Q: The target is a peptidoglycan binding-like domain-containing protein from an unclassified Picosynechococcus: MAPSTTLQYIEGDLMRGQSVRTLQARLNDFRLLDKPIQVDGVFGRETKLAVMSFQEKRGLKMDGIVGTETTKALSR

The starting antibody Fv, numbered sequentially along each chain, is: VH: EVQLQQSGPELVKPGASVKISCKASGYTFTSYDINWMKQSPEKSLEWIGEIDPTDGETTDNQKFKAKATLTVDKSSSTAYMQLKSLTSEDSAVYYCAREQLEYWGQGTSVTVSS VL: DIVLTQSPASLAVSLGQRATISCRASESVSGEFRTSLQWYQQKPGQPPKVLIYAASNLESGVPARFSGSGSGTDFSLNIHPVEEDDIAMYFCQQNLQTPLTFGGGTKLEIK

A: All structures and binding effects here are computed predictions, not measurements.

Q: What do heavy-chain E102M and light-chain S56D do in the first round?

A: Predicted affinity falls. Met102 rests against target Arg31, which Glu102 only grazes, and Asp56 turns a hydrogen bond with target Lys35 into a salt bridge. Heavy-chain Gln100 loses its packing on Arg31, but the contacts don't clearly explain the drop. The starting design remains the baseline.

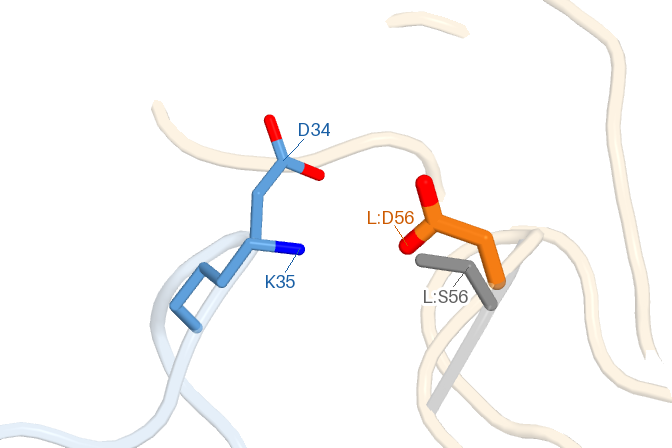
Light-chain S56D near target Asp34 and Lys35, with the old side chain gray, the new one orange and target residues blue. Each close-up shows one of several predicted models, with close polar atoms joined by dashes; the text counts only contacts that most of the models share.

Q: What about heavy-chain Y32F with light-chain F33L?

A: The modelled interaction gets weaker. Without tyrosine's hydroxyl, heavy-chain Phe32 loses a hydrogen bond to target Arg26, though it packs against Asp29 and Phe30. Light-chain Phe33 spans target Leu33, Met52, Ser53, Glu56 and Met62, whereas the smaller leucine reaches only Met52 and Ser53. Either loss could matter, and neither swap stays.

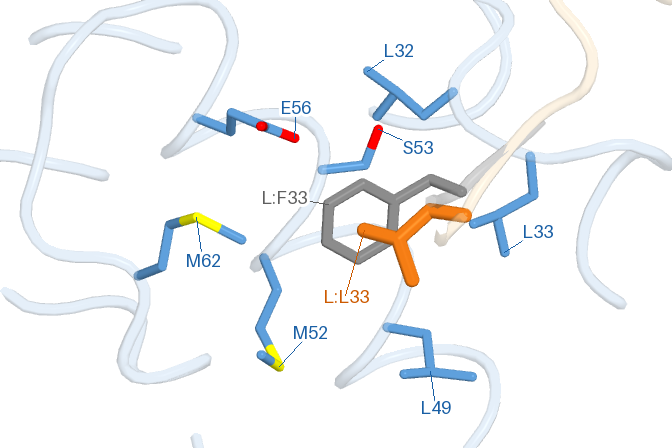
Light-chain F33L among target Leu33, Met52, Ser53, Glu56 and Met62.

Q: And heavy-chain S31N with T54S?

A: Computed binding goes up. Asn31 trades serine's hydrogen bonds with target Arg26 and Arg58 for packing on Arg26 and Ser75 and a hydrogen bond to the Arg76 backbone. Ser54 sits closer against Arg76 than threonine does, and heavy-chain Tyr32 gains a hydrogen bond to target Asp29. A snugger fit around the target's C-terminus may be responsible. Both swaps enter the baseline.

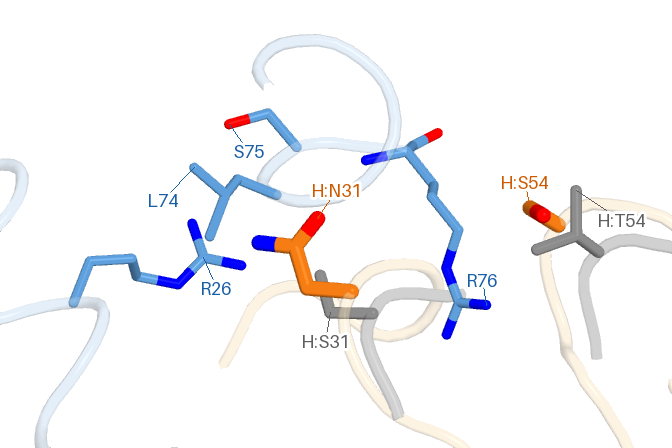
Heavy-chain S31N and T54S beside target Arg26, Ser75 and Arg76.

Q: How do light-chain R34P and T35K fare?

A: Predicted affinity is far lower, and the pair is dropped. In the baseline, Arg34 in CDR-L1 hydrogen-bonds to the backbone of target Arg31 and lies along Leu32, Leu33 and Asp34, while the backbone of Thr35 bonds to Asp34. The variant cannot be placed reliably, so its contacts are unknown.

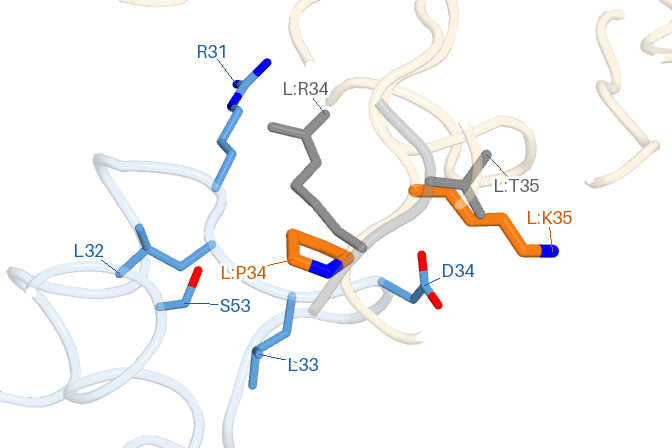
Light-chain R34P and T35K, overlaid on the baseline pose, near target Arg31 to Asp34.

Q: What happens with heavy-chain N31K and light-chain R34E?

A: Computed binding goes down sharply, again without a dependable structure. Lys31 would bring positive charge near target Arg26 and Arg76, and Glu34 negative charge near target Asp34. Repulsion at either site is plausible, and the baseline stands.

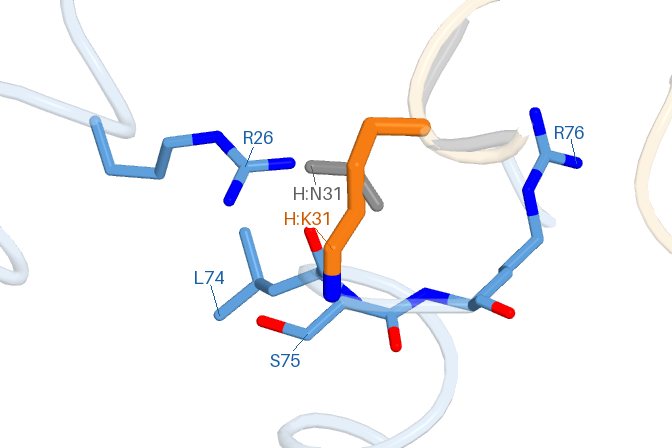
Heavy-chain N31K, overlaid on the baseline pose, near target Arg26, Ser75 and Arg76.

Q: Suppose heavy-chain D52Y is paired with light-chain R34W?

A: This is expected to reduce affinity. Tyr52 contacts target Ser75 and Arg76 but forfeits aspartate's salt bridge to Arg76. Trp34 loses the Arg31 backbone bond and reaches toward target Ser53 and Glu56. The antibody shifts, and heavy-chain Thr30 and Asn31 lose their bonds to the Arg76 backbone. The new contacts apparently don't compensate, so neither swap is kept.

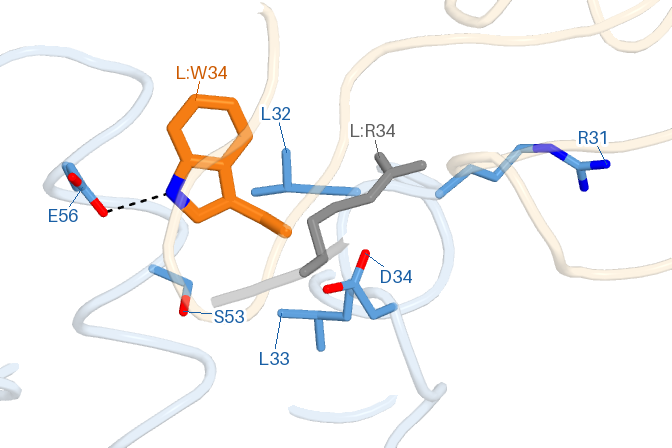
Light-chain R34W with target Arg31 to Asp34, Ser53 and Glu56.

Q: What about light-chain R34N and S56V?

A: Predicted affinity falls steeply, and both are discarded. Asn34 preserves arginine's backbone hydrogen bond and packing, while Val56 gives up only a glancing contact with target Lys35. The contacts don't explain so large a drop, though losing the positive charge near target Asp34 could contribute.

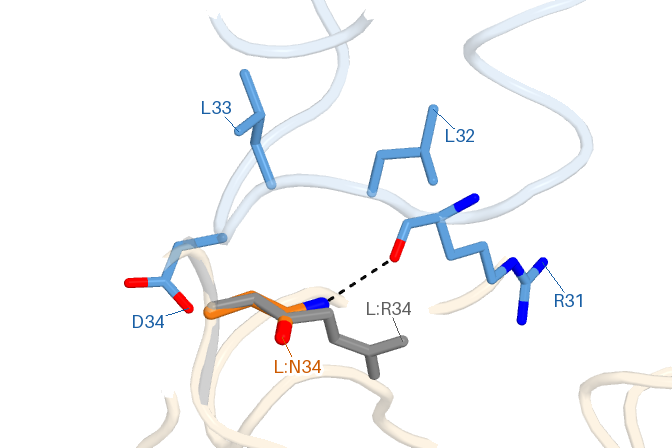
Light-chain R34N against target Arg31, Leu32, Leu33 and Asp34.

Q: And heavy-chain D33S with light-chain E32G?

A: The modelled interaction gets much weaker. Ser33 loses aspartate's salt bridge to target Arg76. Gly32 removes a negative charge close to target Glu56, but makes no lasting contact itself. The lost bridge is the likelier cause, although glycine could also loosen the loop. The baseline is unchanged.

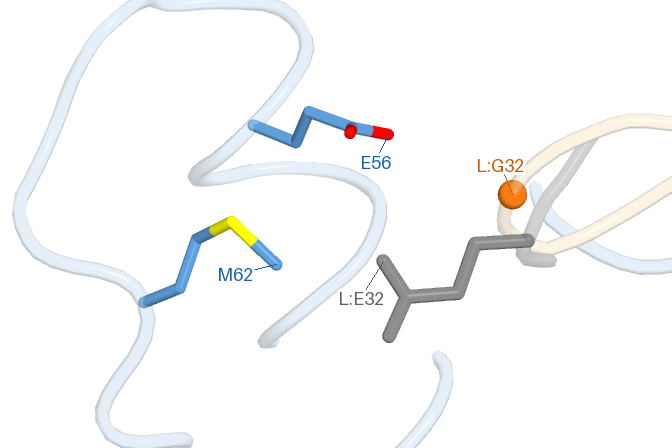
Light-chain E32G near target Glu56 and Met62.

Q: What does light-chain R34P do alone?

A: Predicted affinity is far lower, with no trustworthy placement, so this swap suffices for a drop like the one seen alongside T35K. Proline cannot donate a hydrogen bond or stretch along the target's Arg31 to Asp34 loop, and it may distort CDR-L1. Arg34 stays.

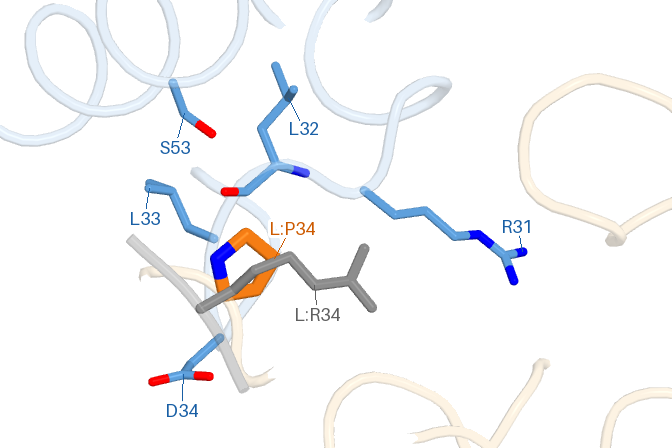
Light-chain R34P, overlaid on the baseline pose, beside target Arg31 to Asp34.

Q: And light-chain R34Y alone?

A: Computed binding drops a long way. Tyr34 leaves that loop to pack on target Glu56 and Lys57. Meanwhile, heavy-chain Glu99 loses its salt bridge to Lys57, and heavy-chain Thr30 and Gln100 lose bonds to the target's backbone. The ring seems to disturb the wider interface, and it is not adopted.

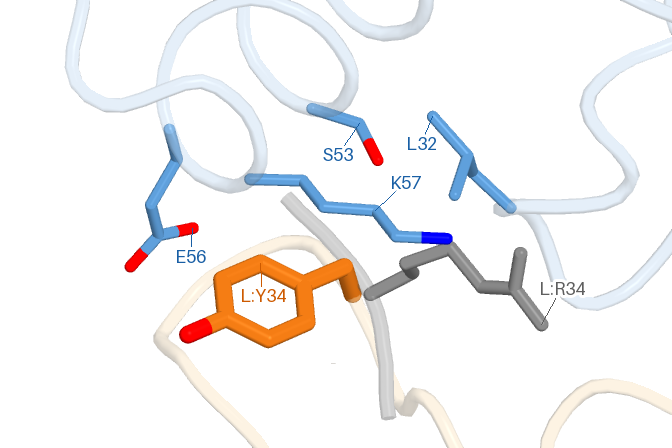
Light-chain R34Y near target Glu56 and Lys57, with the baseline antibody overlaid on the new pose.

Q: What comes of heavy-chain D33G and P53E?

A: They are expected to reduce affinity greatly. Gly33 cannot form the salt bridge with target Arg76, and Glu53, replacing a proline that just brushes Arg76, makes no stable contact. Heavy-chain Asn31 also loses its bond to the Arg76 backbone. A nearby acid apparently cannot stand in for Asp33, so the baseline holds.

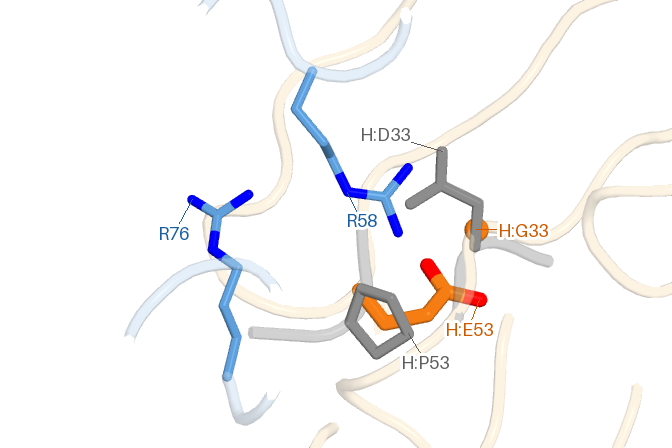
Heavy-chain D33G and P53E near target Arg58 and Arg76.

Q: How about heavy-chain N31S with light-chain R34P?

A: Predicted affinity is much lower, and the binding geometry is uncertain. Restoring serine removes the asparagine that bonds to the target's Arg76 backbone, but R34P does comparable damage alone, so this round says little about position 31. Neither is retained.

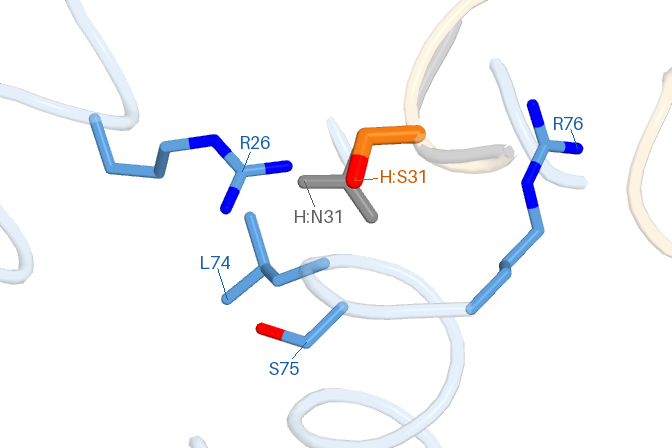
Heavy-chain N31S, overlaid on the baseline pose, near target Arg26, Ser75 and Arg76.

Q: What about heavy-chain E102Q with light-chain E32L?

A: Predicted affinity rises. Glu102 skims target Asp29 and Arg31, whereas neutral Gln102 packs against Arg31. Leu32 replaces the acid next to target Glu56 and lightly touches Glu56 and Met62. Easing repulsion from the target's acids is a plausible reason, though the two effects can't be separated. Both join the baseline.

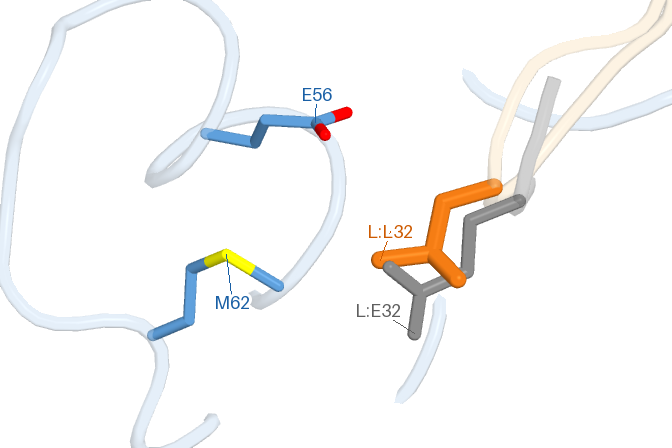
Light-chain E32L beside target Glu56 and Met62.

Q: What does heavy-chain R98I do?

A: The modelled interaction gets far weaker, with no convincing arrangement of the complex. Arg98 makes only marginal contact with target Asp29, which hardly explains this. Its charge may matter there, or it may support CDR-H3 from the loop's base. The arginine stays.

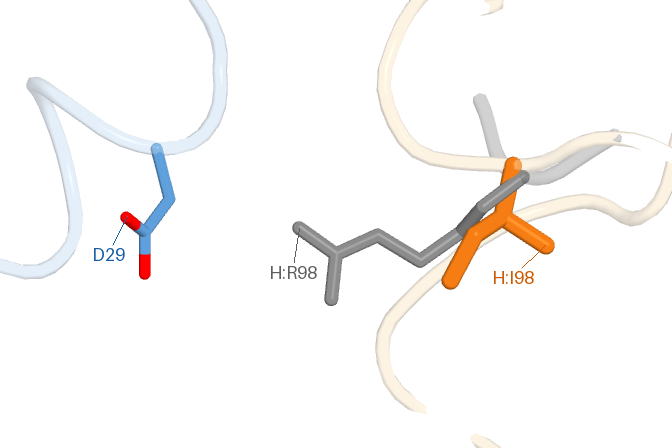
Heavy-chain R98I, overlaid on the baseline pose, near target Asp29.

Q: And heavy-chain Y32E with Q100L?

A: Computed binding goes down. Tyr32 hydrogen-bonds to target Asp29 and packs on Asp29 and Phe30, while Glu32 merely grazes Arg76. Leu100 packs on target Phe30 and Arg31 but cannot make glutamine's hydrogen bond to the Phe30 backbone. This patch seems to favor packing combined with hydrogen bonding, and both swaps are left behind.

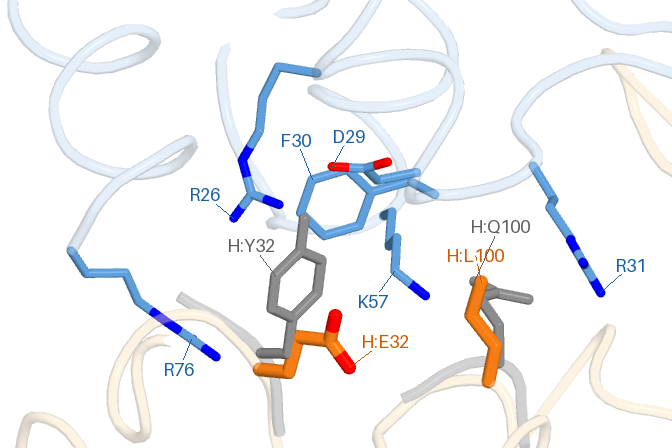
Heavy-chain Y32E and Q100L around target Asp29, Phe30, Arg31 and Arg76.

Q: What follows from heavy-chain D33Q and S54Y?

A: Predicted affinity falls heavily. Neutral Gln33 loses the salt bridge to target Arg76 and only skims Arg58. Tyr54 packs on Arg76 as serine does, but heavy-chain Asp52 loses its packing there. Every replacement of Asp33 accompanies a large drop, which suggests its charge matters, though none is tested alone. The baseline remains.

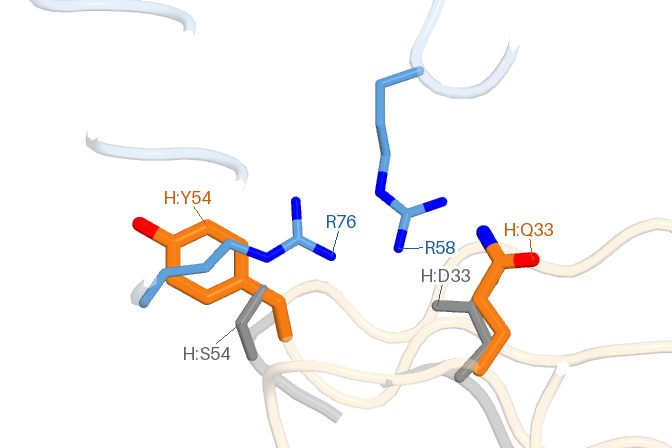
Heavy-chain D33Q and S54Y near target Arg58 and Arg76.

Q: What about heavy-chain Y32K with light-chain F33D?

A: Computed binding goes down drastically, and no reliable complex emerges. Lys32 removes the ring lying on target Asp29 and Phe30. Asp33 would replace the light-chain ring on target Met52 and Met62 with an acid beside Glu56, probably a poor match. Both aromatic residues stay.

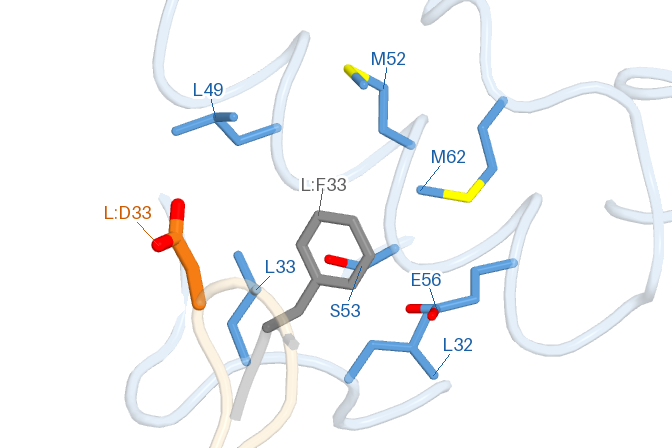
Light-chain F33D among target Leu33, Met52, Ser53, Glu56 and Met62.

Q: And light-chain N57T?

A: It is expected to enhance affinity. Thr57 in CDR-L2 keeps asparagine's hydrogen bond to the backbone of target Asp34. Elsewhere, heavy-chain Arg98 gains a salt bridge to target Asp29, and light-chain Leu32 settles onto Glu56. The benefit may therefore come indirectly, through a small adjustment in fit. The swap is kept.

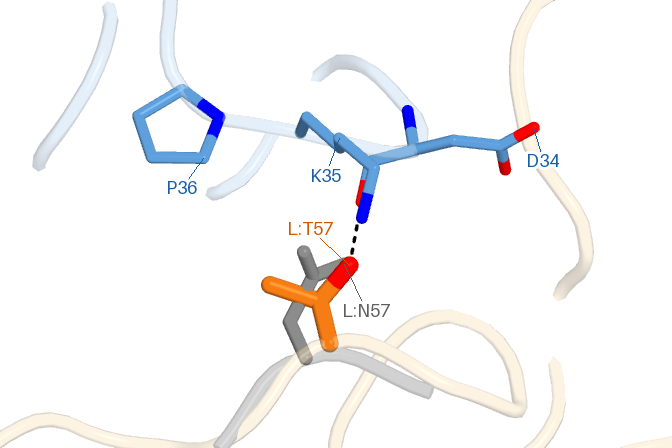
Light-chain N57T beside target Asp34, Lys35 and Pro36.

Q: Which design is best overall?

A: The one with heavy-chain S31N, T54S and E102Q and light-chain E32L and N57T. Its predicted affinity is far higher than the starting design's, and its interface is modelled with confidence.

Its sequence is: VH: EVQLQQSGPELVKPGASVKISCKASGYTFTNYDINWMKQSPEKSLEWIGEIDPSDGETTDNQKFKAKATLTVDKSSSTAYMQLKSLTSEDSAVYYCAREQLQYWGQGTSVTVSS VL: DIVLTQSPASLAVSLGQRATISCRASESVSGLFRTSLQWYQQKPGQPPKVLIYAASTLESGVPARFSGSGSGTDFSLNIHPVEEDDIAMYFCQQNLQTPLTFGGGTKLEIK

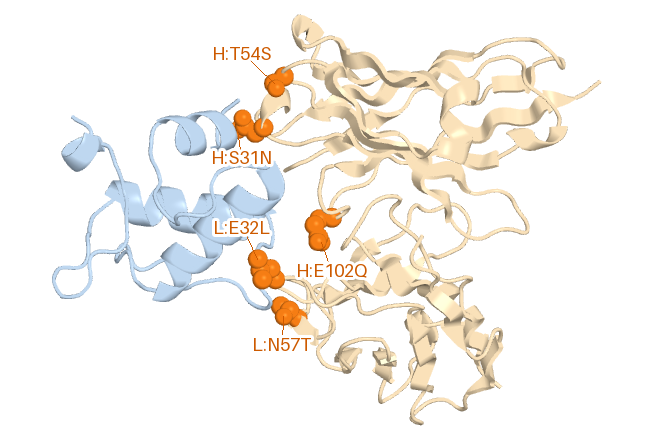
The final complex, with the target pale blue, the antibody pale orange and side chains that differ from the start as orange spheres.

Q: What does this target want from a binder?

A: The predictions favor acids facing its basic residues: heavy-chain Asp33 and Asp52 at Arg76, heavy-chain Glu99 at Lys57 and Arg58, and light-chain Glu59 at Arg31. Heavy-chain Thr30, Asn31 and Ser54 complete the fit around Arg76. Target Asp29 and Phe30 suit heavy-chain Arg98 for charge, and Tyr32 and Gln100 for packing with hydrogen bonds, with neutral Gln102 alongside on target Arg31.

On the light chain, they favor aromatic Phe33 on the target's Met52 and Met62 patch, and uncharged Leu32 beside Glu56. The target's Arg31 to Asp34 loop suits light-chain Arg34, supported by hydrogen bonds from Thr35 and Thr57.

The predictions argue most directly against proline or tyrosine at light-chain 34 and isoleucine at heavy-chain 98. Paired swaps also suggest avoiding the loss of the acids around target Arg76, the loss of the aromatic rings at heavy-chain 32 and light-chain 33, and negative charge beside target Glu56.